# Side-chain swaps in an antibody Fv against a DUF4406 domain-containing protein

Target, a DUF4406 domain-containing protein (possibly one domain of it): MRIYISGKMTGLDKKEYVGKFNAAEKRLRGEGYEVINPVTVDAYGLDYEKSMAIDLILLESCDGIYMLDNWKESKGARIERNHAMSMGIIILYENQPVFQKFTDSIRSVTEKITEVAGI

Starting Fv: VH: EVQLVESGGGLVQPGGSLRLSCAASGFTLSNFIMHWVRQAPGKGLEWVASIETRVDDTSYADSVKGRFTISADTSKNTAYLQMNSLRAEDTAVYYCARPDNYSWTVFVSKGGVTLLYWGQGTLVTVSS VL: DIQMTQSPSSLSASVGDRVTITCRASQSIFKYLAWYQQKPGKAPKLLIYSASTLLSGVPSRFSGSRSGTDFTLTISSLQPEDFATYYCQQNLDPPYTFGQGTKVEIK

Predicted complex (target, then binder):
Amino acid sequence: MRIYISGKMTGLDKKEYVGKFNAAEKRLRGEGYEVINPVTVDAYGLDYEKSMAIDLILLESCDGIYMLDNWKESKGARIERNHAMSMGIIILYENQPVFQKFTDSIRSVTEKITEVAGI
Amino acid sequence: EVQLVESGGGLVQPGGSLRLSCAASGFTLSNFIMHWVRQAPGKGLEWVASIETRVDDTSYADSVKGRFTISADTSKNTAYLQMNSLRAEDTAVYYCARPDNYSWTVFVSKGGVTLLYWGQGTLVTVSS
Amino acid sequence: DIQMTQSPSSLSASVGDRVTITCRASQSIFKYLAWYQQKPGKAPKLLIYSASTLLSGVPSRFSGSRSGTDFTLTISSLQPEDFATYYCQQNLDPPYTFGQGTKVEIK
Repeated sequence: MRIYISGKMTGLDKKEYVGKFNAAEKRLRGEGYEVINPVTVDAYGLDYEKSMAIDLILLESCDGIYMLDNWKESKGARIERNHAMSMGIIILYENQPVFQKFTDSIRSVTEKITEVAGI
Repeated sequence: EVQLVESGGGLVQPGGSLRLSCAASGFTLSNFIMHWVRQAPGKGLEWVASIETRVDDTSYADSVKGRFTISADTSKNTAYLQMNSLRAEDTAVYYCARPDNYSWTVFVSKGGVTLLYWGQGTLVTVSS
Repeated sequence: DIQMTQSPSSLSASVGDRVTITCRASQSIFKYLAWYQQKPGKAPKLLIYSASTLLSGVPSRFSGSRSGTDFTLTISSLQPEDFATYYCQQNLDPPYTFGQGTKVEIK
């Protein structure tokens, strides 16, 4: 299962947002997820429109999106979240009790989907 | 069956207040982003506000910001639009709407702004 | 705010005509545009989302396309039930603005 990390970059010091995104990546990989961390795209120095277009394409290859706590303050993160909703991509939130309930729920849903599809 | 029923419209003087209600049935309101859209007589559509209760997120059009408040009572499966300091230009039919969304978002609200289900509308007339 | 400029504001056409309505966004909205149909006294009806995806149950004579910030709704062969007002709406970022509308009238 592959997770895209979404959160505020514009308006934050680079050291700060890189630190936040990388910490989220470490946590998600520790839970056994594959991770796409868009900090890599940011490193190319593309303009906002090009960066956003690439990020949305990367998000489309993911099963879930992980929203950092500052997502409401970020136009890019709001756009990515709206895209995830329209594509049926699973939305997770940093430091929410829902994350563990989601992980347990995915095991259950995966078993149910496999059962229906296998029939 | 998904249904949305607006109520609370009527005639009010400039500077007055009204609260609109959007009673939802056939779905759990807190699972969706709810929207208000208005249409002045003979005019086009204007998006007014949205609420996503699960993440406490609201947004407003600039024309109503500071005067209108969108809210919801999840126990009553009802959204509200509190309209204060009403002006003649707020005269419109007010629709509530719910997006269409195909999503596995089991713990968060579904949808965006692609508005599939609409109520019949309720008329607000602001006139002296 | 993202402004949506819709044209024409009205047009007259005959049954069987090909009708084209355009909508231009003031900035990139990628594919996040929806088209709605509204008949007098009725709530709007969703036709197309994500610029070109036809909602299930909408006739195949309706289609949508995108070129950069320019979006087009096409009705390939106008039917009597298609005389209505059509709106675009950007779905990228609030405020989720509508175009001004295009009234399609019988010639």

The site was largely helical. Light-chain loops covered target Glu49 to Leu56, Lys75, Ile79 and His83, while heavy-chain loops met target Trp71, Lys72, Arg78, Arg81, Met85, strand residues Ile91 and Tyr93, and a patch at Val98 and Phe102. Numbering is sequential along each chain. All structures and binding outcomes here were computed, and none was measured.

## CDR-L2 and the Phe102 patch

With light-chain L55Q, the first candidate was predicted to hold the target just as firmly as the starting design. Neither leucine nor glutamine made steady contact, which probably explains the tolerance. The starting design remained the running best.

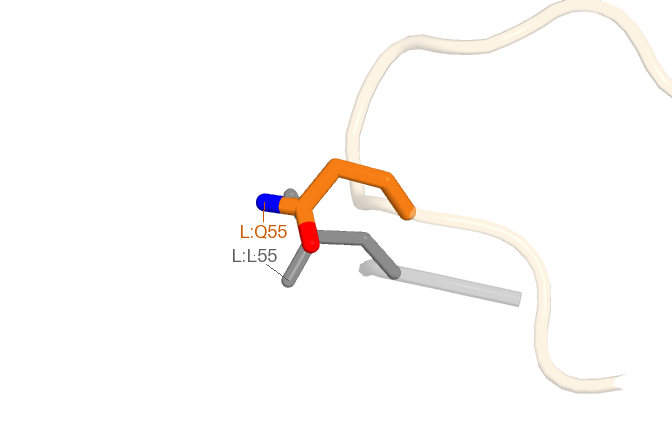
Light-chain L55Q, with no target residue near enough to draw; close-ups show old side chains in gray, new ones in orange and target residues in blue. The close-ups each come from a single predicted structure, whose polar contacts are dashed; a bond that most other predictions lack is treated as absent in the text.

Introducing heavy-chain F107R left predicted binding intact. Phe107 had rested against target Val98 and Phe102, whereas arginine found no lasting partner and the pose shifted. That hydrophobic contact appeared dispensable, but the swap was not kept.

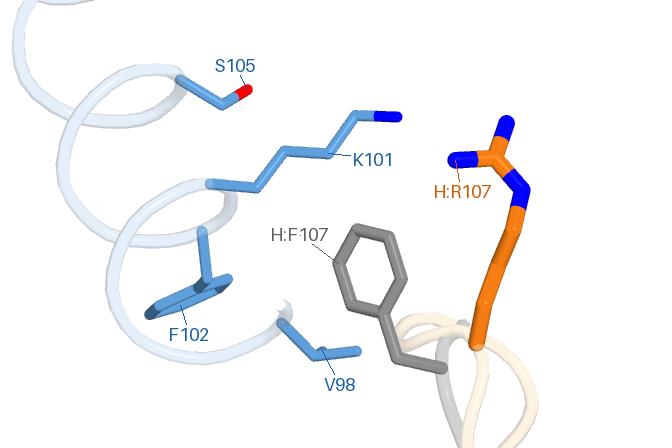
Heavy-chain F107R with target Val98, Lys101, Phe102 and Ser105.

## The helices facing CDR-L1

In silico, heavy-chain N101S with light-chain F30Q sharply lowered the expected affinity, and no reliable pose emerged. Asn101 had lacked steady contacts, but Phe30 had covered target Met52, Ala53 and Leu56. Polar glutamine plausibly suited this nonpolar surface poorly, although neither swap was tested alone. Both were dropped.

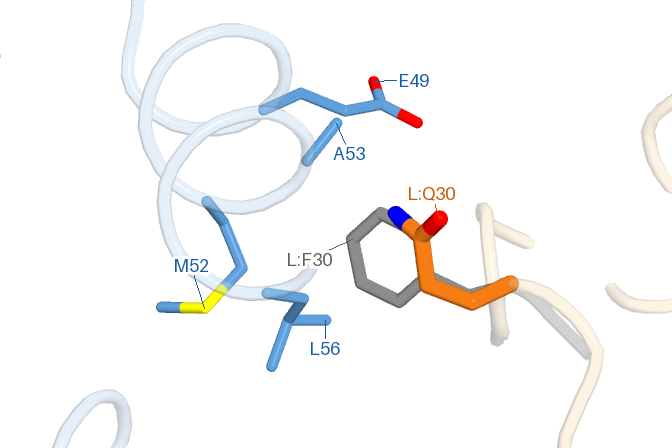
Light-chain F30Q with target Glu49, Met52, Ala53 and Leu56.

Light-chain K31R, at the edge of the binding region, disfavored predicted binding and was discarded. Lys31 had only grazed target Glu60, His83 and Met87, and the candidate could not be placed with confidence. Such faint contacts did not explain the cost of a swap that preserved charge.

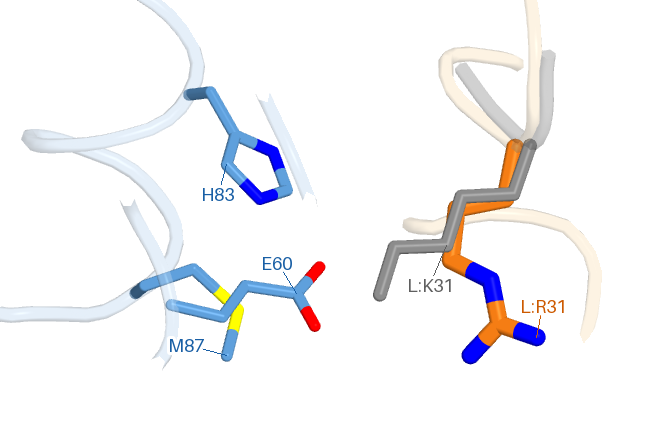
Light-chain K31R with target Glu60, His83 and Met87.

## The surface beneath CDR-H2 and CDR-H3

With heavy-chain V55I and D56T and light-chain Y32R, the binder was modelled to hold the target less firmly, in an uncertain pose. Val55 had packed against target Trp71 and Tyr93, and both it and Asp56 had made backbone hydrogen bonds to target Lys72. Tyr32 had lain against target His83 and hydrogen-bonded to it. Added branching in the loop or loss of the tyrosine ring could have been responsible. None was retained.

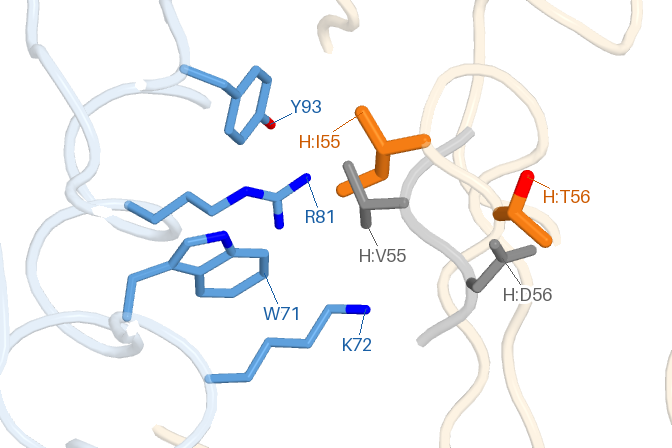
Heavy-chain V55I and D56T with target Trp71, Lys72, Arg81 and Tyr93.

Introducing heavy-chain E52D, N101L and S109Y lowered predicted binding and gave no dependable pose. Glu52 had formed a salt bridge with target Arg81, which the shorter aspartate may have struggled to reach. Asn101 had no steady partner and Ser109 merely brushed target Met85, but their bulkier replacements could also have interfered. The set was dropped.

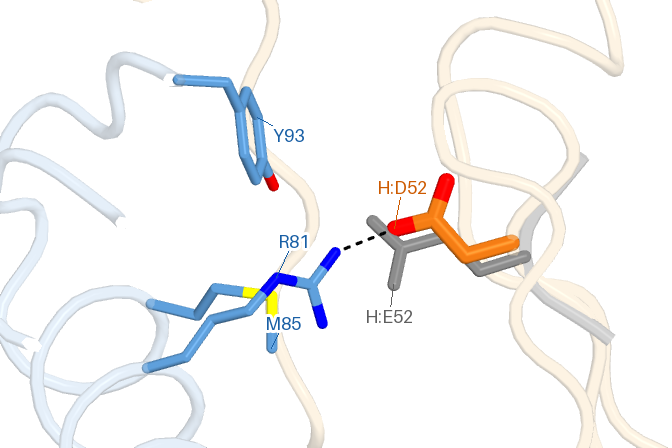
Heavy-chain E52D with target Arg81, Met85 and Tyr93.

In silico, heavy-chain T105I reduced the expected affinity and left the pose unresolved. Thr105 had made only glancing contact with target Ile91, so the contacts offered little explanation. The starting design stayed the running best.

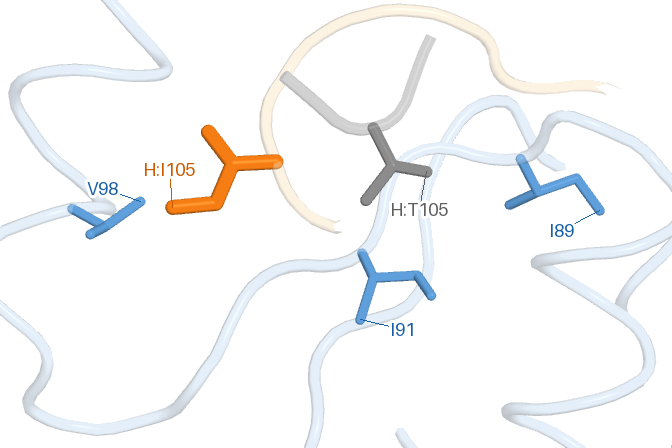
Heavy-chain T105I laid onto the earlier design's pose, with target Ile89, Ile91 and Val98.

Heavy-chain V113L in CDR-H3 favored predicted binding, and this candidate became the running best. Valine had made no steady contact, whereas leucine packed against target Asn82 and Met85, suggesting that its extra reach mattered. The pose also shifted: heavy-chain Trp104 gained target Asp104 and heavy-chain Val106 gained target Ile90, while heavy-chain Phe107 left target Phe102.

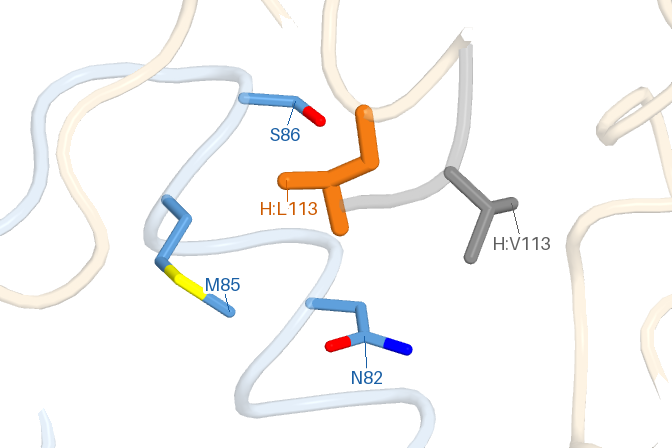
Heavy-chain V113L, the old binder laid onto the new pose, with target Asn82, Met85 and Ser86.

## The flanks of the site

With heavy-chain V55Y and W104H and light-chain S28D, the binder was predicted to hold the target far less firmly, and no credible pose was found. Tyrosine may have been too large for the place Val55 occupied against target Trp71 and Tyr93. Histidine offered less surface than Trp104 had presented to target Asp104 and Ser108, and aspartate risked repelling target Glu49, which Ser28 had touched. These effects could not be separated, and all three swaps were discarded.

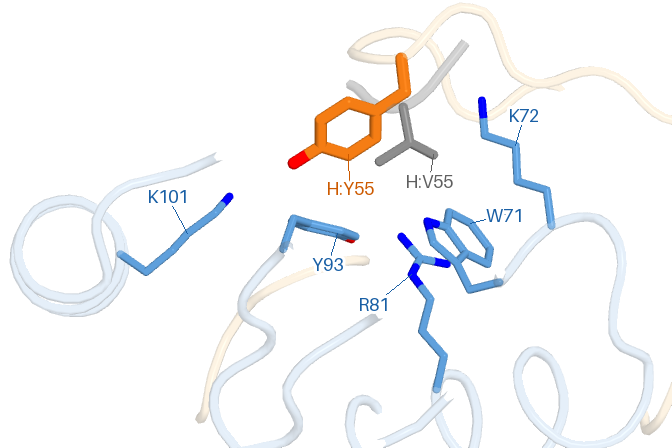
Heavy-chain V55Y laid onto the earlier design's pose, with target Trp71, Lys72, Arg81, Tyr93 and Lys101.

Introducing heavy-chain W104R and light-chain S28K lowered computed binding. Heavy-chain Arg104 gave up the tryptophan's contacts and hydrogen-bonded to the backbone of target Gly88, while Lys28 lay against target Glu49 without forming a salt bridge. In the shifted pose, heavy-chain Phe107 and Val108 gained packing, but heavy-chain Asn101 lost a hydrogen bond to the target Met85 backbone and heavy-chain Val106 left target Ile90. The losses apparently outweighed the gains, and neither swap was kept.

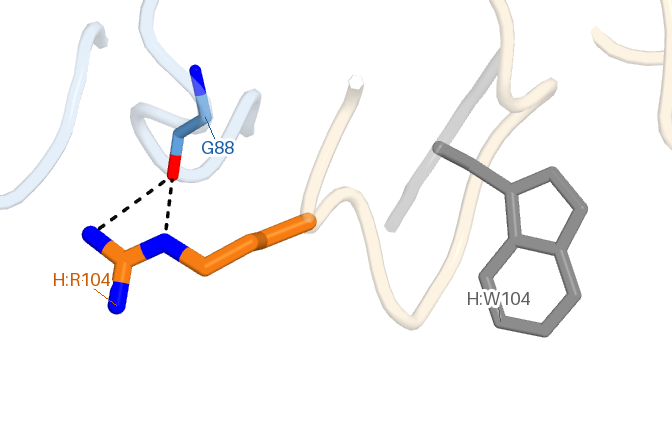
Heavy-chain W104R, the old binder laid onto the new pose, with target Gly88.

In silico, heavy-chain D57F and F107R with light-chain L55Q raised the expected affinity, giving a new running best. Phe57 replaced a salt bridge to target Arg78 with packing against target Trp71, Lys72 and Arg78, as suits a ring among aromatic and long basic side chains. Light-chain Asp93 took over the salt bridge, leaving target Lys75, which light-chain Gln27 now hydrogen-bonded. Heavy-chain position 107 traded packing on target Lys112 for a faint touch of Gly88, heavy-chain Val106 lost target Ile90, and Gln55 still had no steady partner. Because F107R and L55Q had each been neutral earlier, D57F was the likeliest contributor, though it was never isolated.

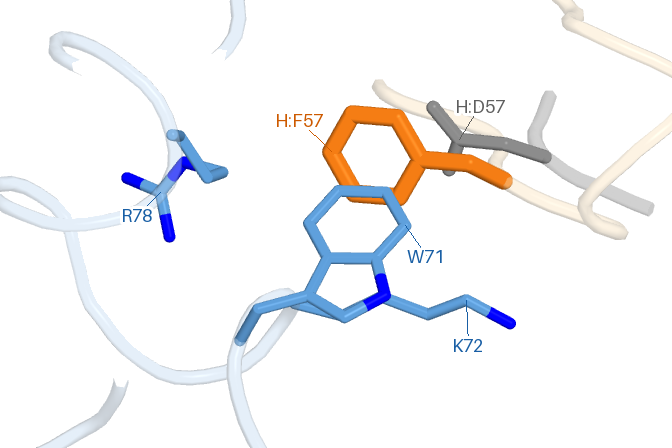
Heavy-chain D57F with target Trp71, Lys72 and Arg78.

## The His83 helix and the CDR-H3 rim

Heavy-chain R54Y and S109I with light-chain K31F had a neutral influence on predicted binding and were not adopted. Both heavy-chain positions went from no steady contact to marginal ones, Tyr54 with target Tyr93 and Gln96, and Ile109 with target Ser86. Phe31 packed against target His83, where lysine had only skimmed Met87. Light-chain Tyr32 also gained target Ser86, and light-chain Asn91 a backbone hydrogen bond to target Asn82. The contacts did not explain why these additions brought no benefit.

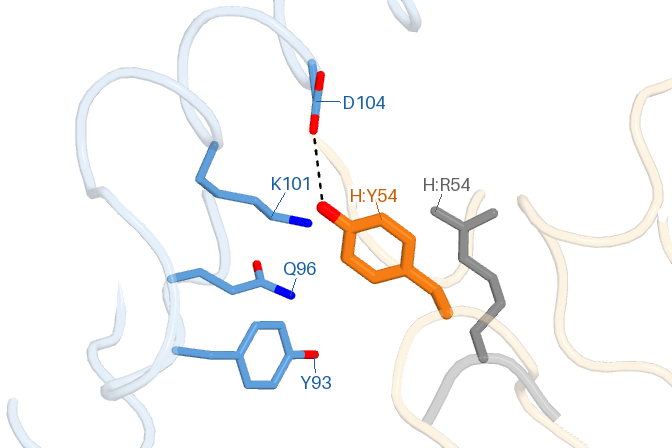
Heavy-chain R54Y with target Tyr93, Gln96, Lys101 and Asp104.

With heavy-chain V108P and light-chain K31F, the binder was predicted to hold the target more firmly, and this candidate became the running best. Phe31 again met target His83, and light-chain Asn91 again bonded to target Asn82. Position 108 exchanged slight contact with target Lys112 for slight contact with Met87 and Gly88. Proline may have steadied the loop while the ring added packing, but neither swap could be credited alone.

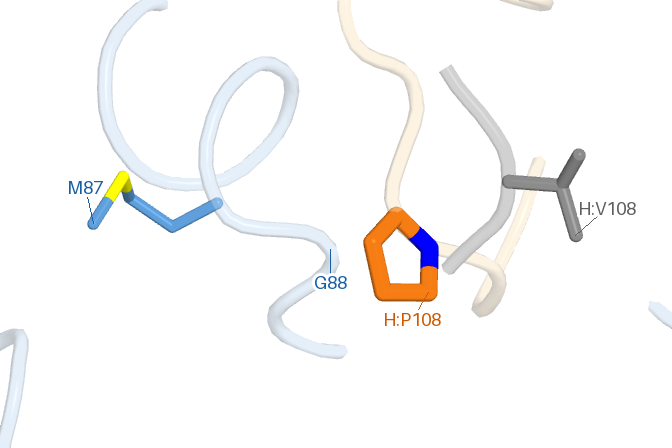
Heavy-chain V108P, the old binder laid onto the new pose, with target Met87 and Gly88.

Introducing heavy-chain D100N, W104G and R107V left modelled binding about the same, so the running best stood. Asn100 gave up a salt bridge to target Lys112 but removed a like charge near target Glu115. Gly104 lost the tryptophan's packing on target Asp104, while Val107 gained packing on target Val109 and Lys112. These changes may have offset one another.

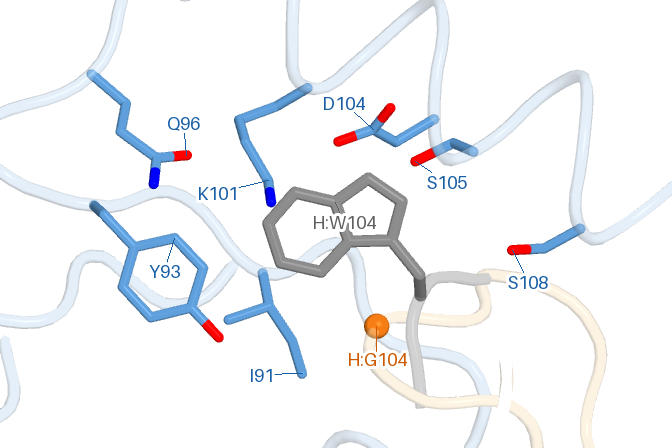
Heavy-chain W104G with target Ile91, Tyr93, Gln96, Lys101, Asp104, Ser105 and Ser108.

## The whole interface

The best design overall carried heavy-chain D57F, F107R, V108P and V113L and light-chain K31F and L55Q. It was predicted to bind far better than the starting design, with moderate confidence in its interface.

Final Fv: VH: EVQLVESGGGLVQPGGSLRLSCAASGFTLSNFIMHWVRQAPGKGLEWVASIETRVDFTSYADSVKGRFTISADTSKNTAYLQMNSLRAEDTAVYYCARPDNYSWTVRPSKGGLTLLYWGQGTLVTVSS VL: DIQMTQSPSSLSASVGDRVTITCRASQSIFFYLAWYQQKPGKAPKLLIYSASTLQSGVPSRFSGSRSGTDFTLTISSLQPEDFATYYCQQNLDPPYTFGQGTKVEIK

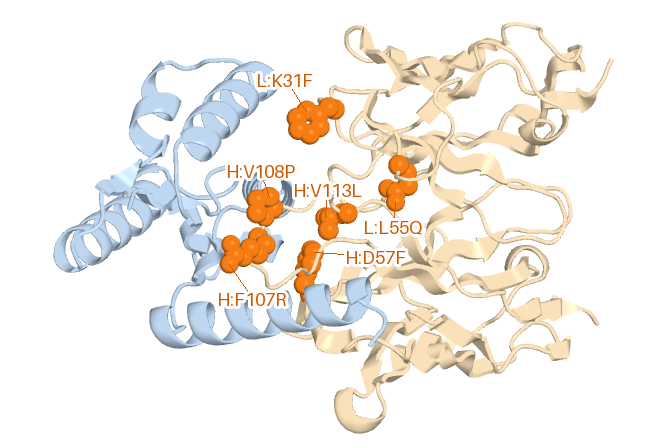
The final complex, with the target in pale blue, the binder in pale orange and side chains that differ from the start as orange spheres.

The predictions favored broad nonpolar packing: leucine at heavy-chain 113 against target Asn82 and, on evidence from combined swaps, aromatic rings at heavy-chain 57 against target Trp71, Lys72 and Arg78, light-chain 30 against target Met52, Ala53 and Leu56, and light-chain 31 and 32 against target His83. Compact valine at heavy-chain 55 suited target Trp71 and Tyr93, and proline was accommodated at heavy-chain 108. Acidic heavy-chain Glu52 and light-chain Asp93 paired with target Arg81 and Arg78, while heavy-chain Asn101 and Tyr102 bonded to the target backbone. Heavy-chain 107 and light-chain 55 were permissive.

The predictions disfavored light-chain K31R and heavy-chain T105I individually. Less conclusively, they argued against a polar residue at light-chain 30, a charge at light-chain 28 or 32, added bulk at heavy-chain 55 and a shorter acid at heavy-chain 52.